# Shaping a minibinder against Rhodobacter CcmA

The target is the cell shape determination protein CcmA, or possibly one domain of it, from an unclassified Rhodobacter.

Target sequence: MINVDDSFTVLGTNVTFEANIKSKSGISIIGTLQGDVDATEISASAGSHVQGDIKALIAELHGSVTGNIHAGLVRVFPTAVIDGDIHCASLSVLPGSVLNGKIIIKGDPKEPAFA

Starting minibinder, 94 residues: SNAAHTLLLFKRLKKFLMKKKERGEEIDPNSIEELEELAEEVIEEFEEDEELGAALSMFSFEEIVTMIHMLAAALGGNFEDEDDDELVFTYRNQ

Predicted complex (target, then binder):
Amino acid sequence: MINVDDSFTVLGTNVTFEANIKSKSGISIIGTLQGDVDATEISASAGSHVQGDIKALIAELHGSVTGNIHAGLVRVFPTAVIDGDIHCASLSVLPGSVLNGKIIIKGDPKEPAFA
Amino acid sequence: SNAAHTLLLFKRLKKFLMKKKERGEEIDPNSIEELEELAEEVIEEFEEDEELGAALSMFSFEEIVTMIHMLAAALGGNFEDEDDDELVFTYRNQ
């Protein structure tokens, strides 16, 4: 378990990084990660690969994810490939992306539904 | 709240598509032209409602077309039990 207070970047196009990563801020994934990630913001670059579960407030996904995603806001960009379930309060999906799994959109009990 | 508006919009889009299917209108979830026409119809109809209009304004036209595509593909029995506070469906893009 890697546990940091600041932003963390996973690099390495030819290297698989094997760790569970937790950040109180952001995680930027440019290479390949085998493990779970937990952060306020998670950004997976185009060409990145995440094999594990993602937990975040905001997940911006341009790369591939194999595993389940739990986030407040999930944004899926045209280059993304998602294999697994997405649990979210808000979802943005742009054309060109590939999604395979269940999509669970659940209201945020902290905010009024119709304020 | 973006979360409340997102859920509301997805549920209303689902109802919109189900109503068309119940009238015997076939929806091809892979026809870009048909999906764009549906998106235009949705925008015109939903803008009359203050809350739905606000929800629509959070998304681009391309995002609305994508939502309609996903929901139309799921109409073939890929929705699960839903409560007022959630929507669950299975989507495959292969």

The site is mostly β-strand, spanning target residues A89 to D108. The binder lays its own strand along it, pairing backbones, while helices 1 and 4 add side-chain contacts.

All structures and outcomes here come from computation, not experiment. Each mutant is made from the incumbent, the best design so far, and compared with it. Residues belong to the binder unless marked as the target's.

## F59->Y, E82->D and R92->N

Problem: Are F59->Y, E82->D and R92->N likely to reinforce the interaction?

Solution: Yes, likely reinforced, and this mutant becomes the incumbent. On the strand, R92 only grazes target L99 and N100, whereas the shorter N92 hydrogen-bonds to the backbone of target G101. Y91 and N93 gain contacts too. In the loops, position 59 still brushes target L91 and position 82 has no steady contact. A better-seated strand may explain the gain, but no swap is isolated.

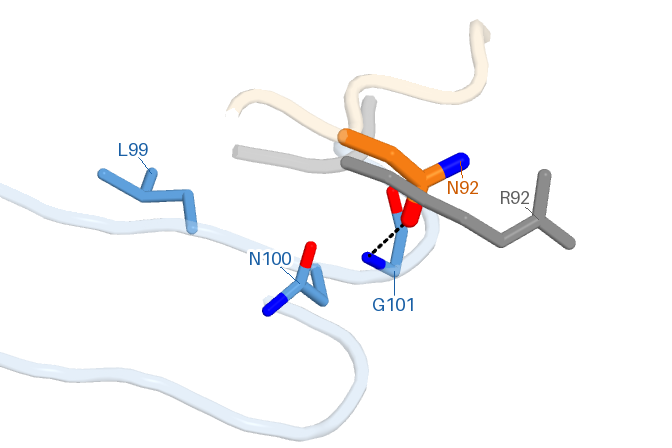
R92->N beside target L99, N100 and G101, with the old side chain gray, the new one orange and target residues blue. Throughout, dashed lines are the polar contacts of just the one model drawn; the discussion ignores those that don't recur across predictions.

## A4->S and D85->N

Problem: My budget only covers mutants that improve predicted binding. Does A4->S with D85->N qualify?

Solution: It qualifies; predicted binding rises, and both swaps carry forward. Loop residue 85 keeps its backbone hydrogen bond with target G107 and, as neutral asparagine, also packs against it. Position 4 in helix 1 trades a faint contact with target F114 for one with target E111. Either swap could be responsible.

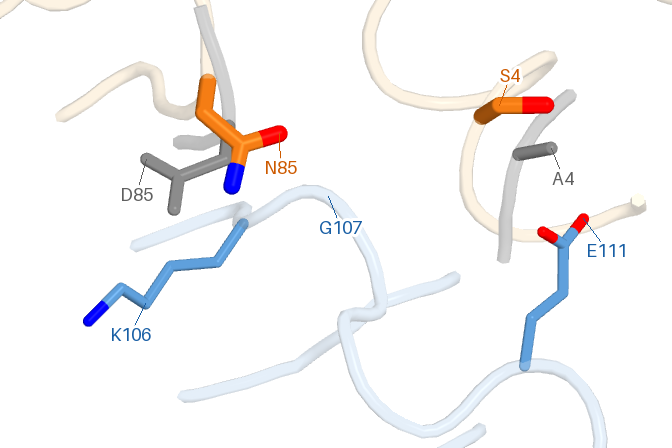
D85->N and A4->S with target K106, G107 and E111.

## E63->M

Problem: Can you tell me whether E63->M damages the interface?

Solution: Yes, binding likely suffers. In helix 4, E63 hydrogen-bonds to target S92 and rests against target L94. Methionine keeps the packing but loses the bond, and T66 loses its bond to the backbone of target V93. This spot seems to need a good hydrogen-bond acceptor.

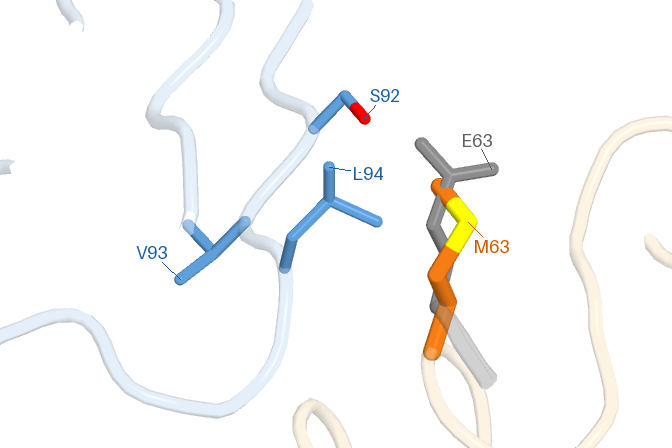
E63->M with target S92, V93 and L94.

## E63->F and L87->F

Problem: Are E63->F and L87->F likely to strengthen the interaction?

Solution: No, likely badly undermined. F63 lies against target L91, S92 and V93 but cannot hydrogen-bond to the serine. F87 preserves the strand's pairing with target I105. Elsewhere, Y59 loses a bond that the incumbent makes to the backbone of target L91, and Y91 leaves target I103. Added hydrophobic contact apparently cannot repay these losses.

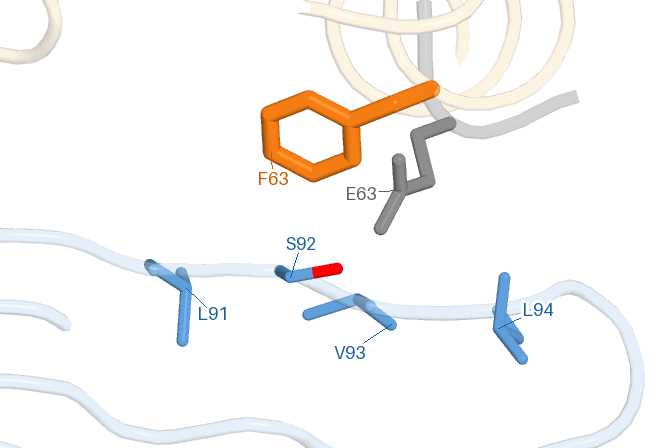
E63->F with target L91, S92, V93 and L94.

## N2->Y and N85->Y

Problem: I can only fund predicted gains. Does N2->Y with N85->Y qualify?

Solution: It doesn't; predicted binding is about flat, so the incumbent stays. Position 2 only skims target S90 either way. Y85 gives up the packing on target G107 but keeps the backbone bond, which needs no particular side chain.

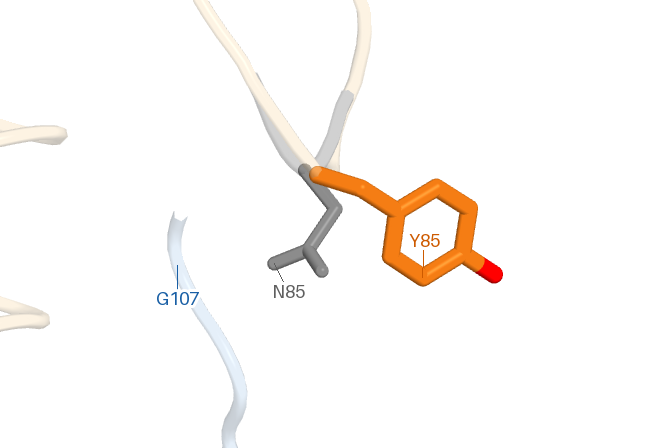
N85->Y beside target G107.

## D28->N, Y59->F and N92->R

Problem: Do D28->N, Y59->F and N92->R damage the interface?

Solution: Yes, binding likely suffers greatly. Without tyrosine's hydroxyl, F59 loses the bond to the backbone of target L91, and it no longer packs on target S92. R92 loses the bond to target G101, and Y91 slips off target I103. Loop position 28 has no steady contact. Undoing two earlier swaps together suggests that at least one of them matters.

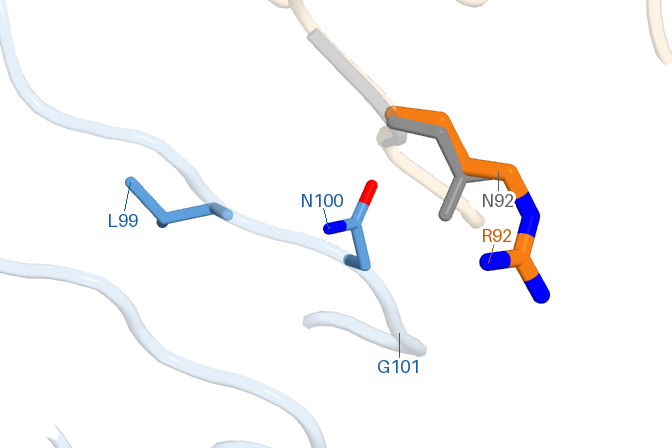
N92->R with target L99, N100 and G101.

## L7->W, Y59->H and M70->I

Problem: Are L7->W, Y59->H and M70->I likely to reinforce the interaction?

Solution: No, likely severely undermined, with no reliable bound arrangement. In the incumbent, L7 rests on target I105, M70 rests on target V93, and Y59 bonds to target L91. Bulky tryptophan, shorter histidine and branched isoleucine might each spoil the fit.

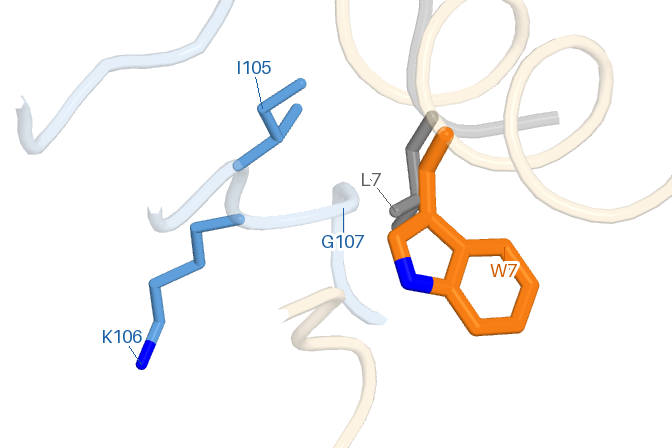
L7->W near target I105, K106 and G107.

## A3->V, N85->E and L87->Y

Problem: Only predicted improvements fit my budget. Do A3->V, N85->E and L87->Y qualify?

Solution: They don't; predicted binding falls sharply, and the binder's placement is uncertain. Beforehand, A3 sits against target A89, while N85 and L87 pair with the backbone at target G107 and I105. Added bulk or charge may disturb these contacts, but the cause is unresolved.

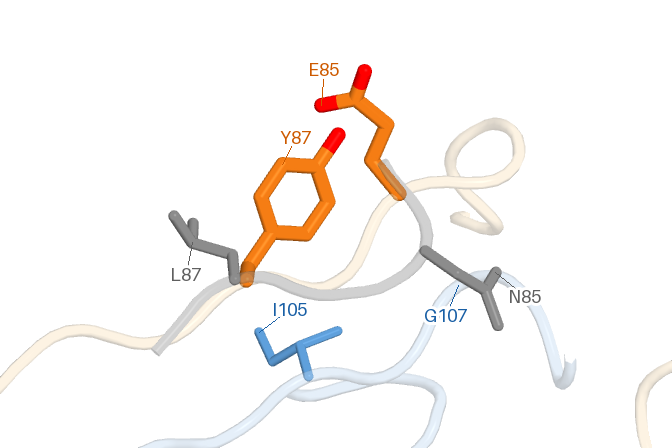
N85->E and L87->Y with target I105 and G107.

## E63->Y, E80->I and L87->E

Problem: Would you say E63->Y, E80->I and L87->E harm the interface?

Solution: Yes, binding likely suffers heavily, and no trustworthy complex emerges. The swaps remove the glutamate that bonds to target S92, take away E80's salt bridge with target K102, and put a charge on the strand opposite hydrophobic target I105. Any could be costly.

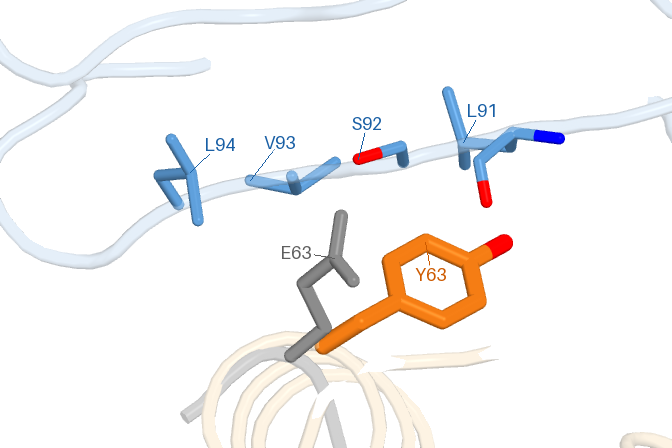
E63->Y, laid onto the incumbent's pose, with target L91, S92, V93 and L94.

## L7->T and T66->L

Problem: Is the interaction likely to be reinforced by L7->T and T66->L?

Solution: No, likely much weakened, with the docking left in doubt. Threonine offers less hydrophobic surface than L7 for covering target I105. Leucine is larger than T66, which fits against target V93 and bonds to its backbone. A gap at one spot or crowding at the other is plausible.

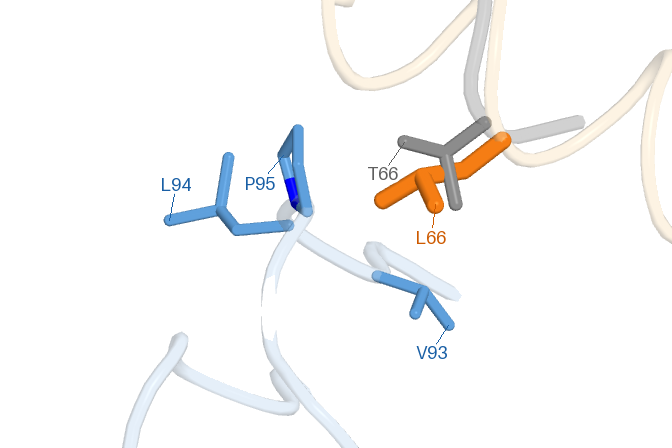
T66->L, laid onto the incumbent's pose, with target V93, L94 and P95.

## M67->I

Problem: I can only pay for better predicted binding. Does M67->I qualify?

Solution: It qualifies; predicted binding goes up, giving a new incumbent. Neither side chain at this helix 4 position steadily touches the target, and T66 even loses its bond to target V93. The contacts do not explain the gain; packing within the binder might.

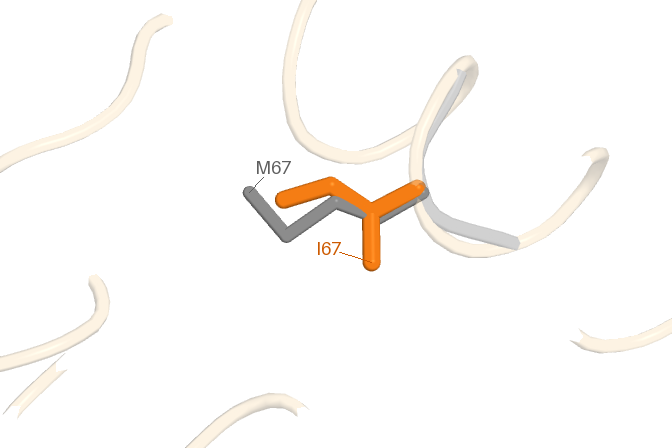
M67->I, with no target residue close enough to draw.

## L13->I

Problem: Can you tell me whether L13->I damages the interface?

Solution: No, binding likely holds, and the incumbent stays. This helix 1 position has no lasting target contact in either form. T66 regains its bond to target V93, while T6 and N92 lose packing on target I105 and N100 respectively, so the changes may cancel.

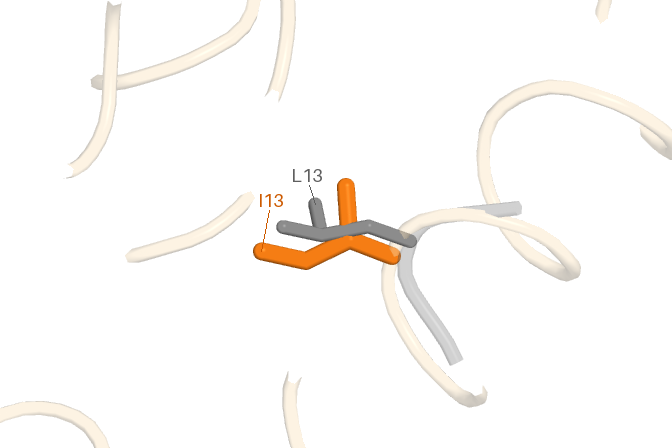
L13->I, with no target residue within drawing range.

## F10->M and E63->L

Problem: Are F10->M and E63->L likely to strengthen the interaction?

Solution: No, likely strongly undermined. F10's ring spans target L91 and I105, but methionine reaches only the latter. L63 loses both the bond to target S92 and the packing on target L94. The binder shifts: M70, T90 and Y91 find new contacts, but T6, Y59 and E62 lose old ones. Both swaps plausibly remove anchors.

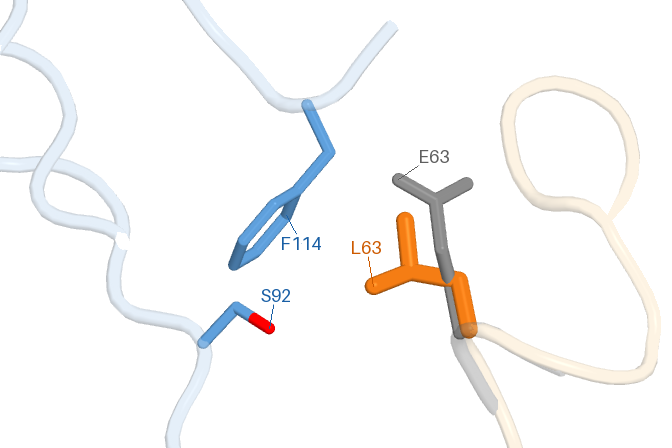
E63->L, with the old binder laid onto the new pose, near target S92 and F114.

## T6->I

Problem: My budget requires a predicted improvement. Does T6->I qualify?

Solution: It doesn't; predicted binding is essentially level, so T6 stays. Threonine touches target S90 and I105, isoleucine keeps only the serine, and Y59 picks up packing on target S92. The threonine hydroxyl appears dispensable.

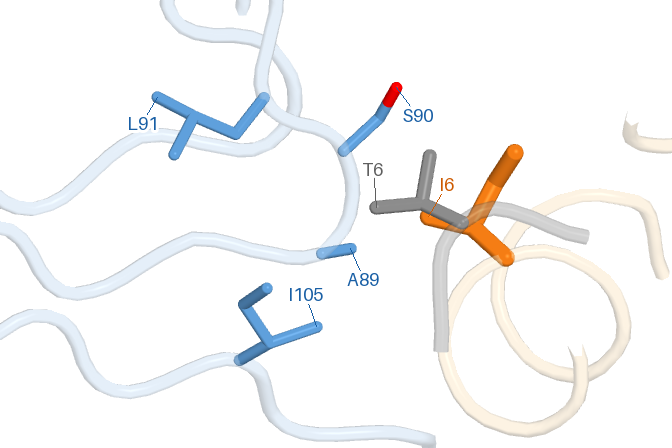
T6->I with target A89, S90, L91 and I105.

## E80->Y and D84->Y

Problem: Do E80->Y and D84->Y damage the interface?

Solution: Yes, binding likely suffers considerably. Y80 still lies against target K102 but has no charge for the salt bridge. Y84 reaches target P112, where aspartate had no steady contact, and S4 bonds to target E111. These outlying gains probably cannot replace the charge pair, though neither swap is tested alone.

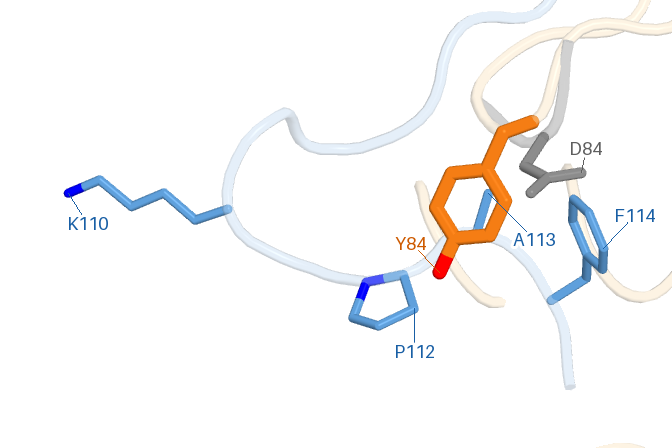
D84->Y with target K110, P112, A113 and F114.

## E62->D and N85->A

Problem: Is the interaction likely to be reinforced by E62->D and N85->A?

Solution: No, likely deeply undermined, leaving no dependable binding arrangement. Both swaps shorten side chains that pack in the incumbent, E62 on target P95 and N85 on target G107. Since Y85 gives up that packing at little apparent cost, D62 is a reasonable but unproven suspect.

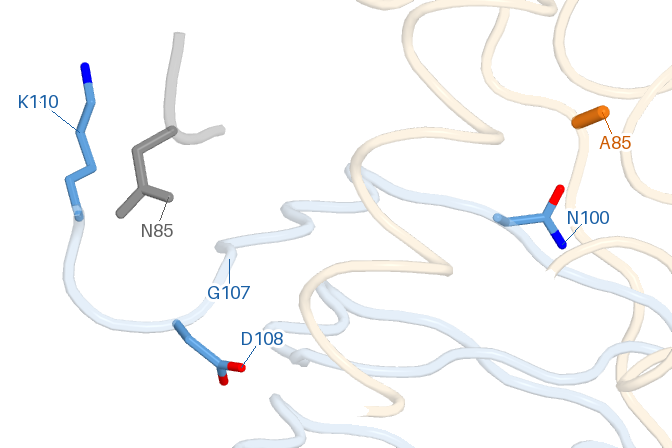
N85->A, laid onto the incumbent's pose, with target N100, G107, D108 and K110.

## N85->W and F89->W

Problem: I only have room for predicted gains. Does N85->W with F89->W qualify?

Solution: It doesn't; predicted binding drops steeply, and the binder cannot be placed with confidence. N85 pairs with target G107, while mid-strand F89 both pairs with and packs on target I103. Tryptophan may be too large at either position.

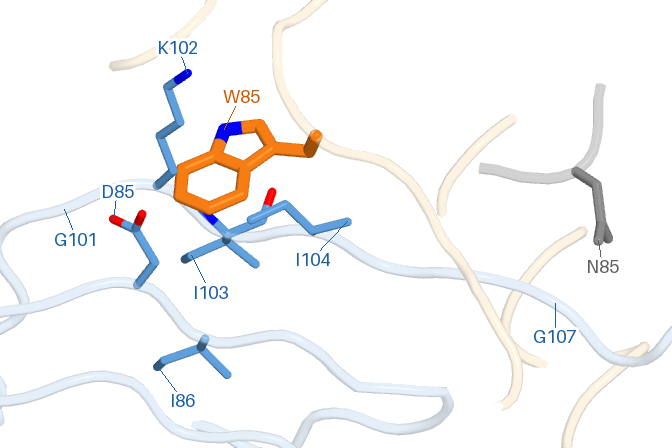
N85->W, laid onto the incumbent's pose, with target residues including K102, I103, I104 and G107.

## L13->I and H69->Q

Problem: Would you say L13->I and H69->Q harm the interface?

Solution: No, they likely benefit binding, and this mutant becomes the incumbent. Neither position steadily touches the target before or after, so contacts offer no explanation. Because L13->I alone changes little, the gain probably involves Q69 in helix 4, by itself or together with I13.

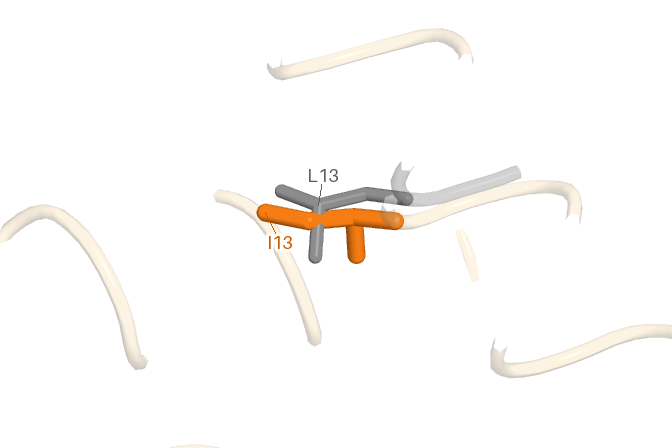
L13->I, with no target residue near enough to show.

## E34->L and G76->Q

Problem: Are E34->L and G76->Q likely to reinforce the interaction?

Solution: No, likely left as is, and neither swap is kept. These positions, in helices 2 and 4, make no steady target contact with old or new side chains.

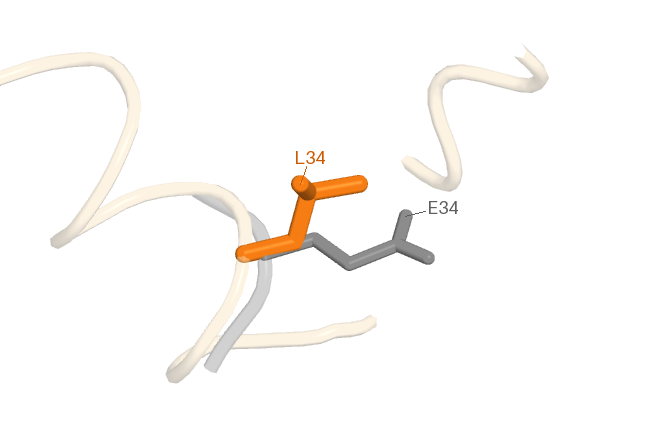
E34->L, with no target residue close enough to draw.

## The overall best design

The mutant that adds L13->I and H69->Q is the best, with a confidently modelled interface and far better predicted binding than the start. It also carries A4->S, F59->Y, M67->I, E82->D, D85->N and R92->N.

Final sequence: SNASHTLLLFKRIKKFLMKKKERGEEIDPNSIEELEELAEEVIEEFEEDEELGAALSMYSFEEIVTIIQMLAAALGGNFEDDDDNELVFTYNNQ

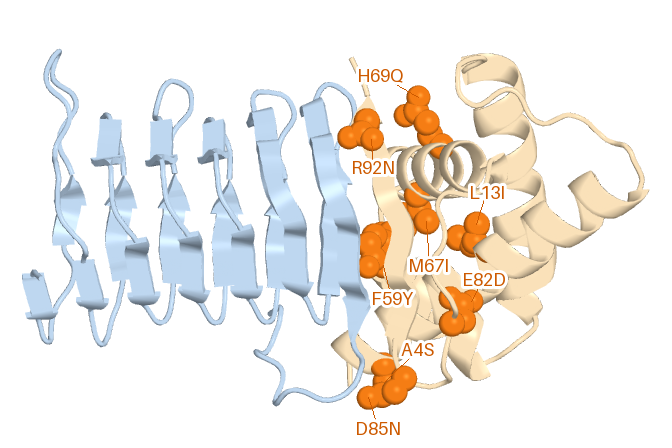
The whole final complex, with the target pale blue, the binder pale orange and side chains that differ from the start as orange spheres.

## What this target wants from a binder

The predictions favor continuous backbone pairing, with N85, L87, F89, Y91 and N93 meeting target G107, I105, I103, G101 and L99. Hydrophobic side chains of matching size cover the target's nonpolar ones: L7 and F10 on target I105, F89 on target I103, and M70, alongside the small T66, on target V93.

They also favor well-placed polar groups. The clearest case is E63, bonding to target S92, where every replacement tried accompanies weaker predicted binding. Evidence from combined swaps supports tyrosine at 59 and asparagine at 92 for bonds to the target backbone, a negative charge at 80 for target K102, and glutamate's length at 62 for target P95.

The changes to avoid, though mostly tested in combination, are nonpolar replacements for these polar anchors, resizing L7 or F10, and extra bulk or charge at 87 or bulk at 89. Helix 4 positions just off the interface, such as 67 and 69, are worth exploring, since predicted binding can improve there without a new target contact.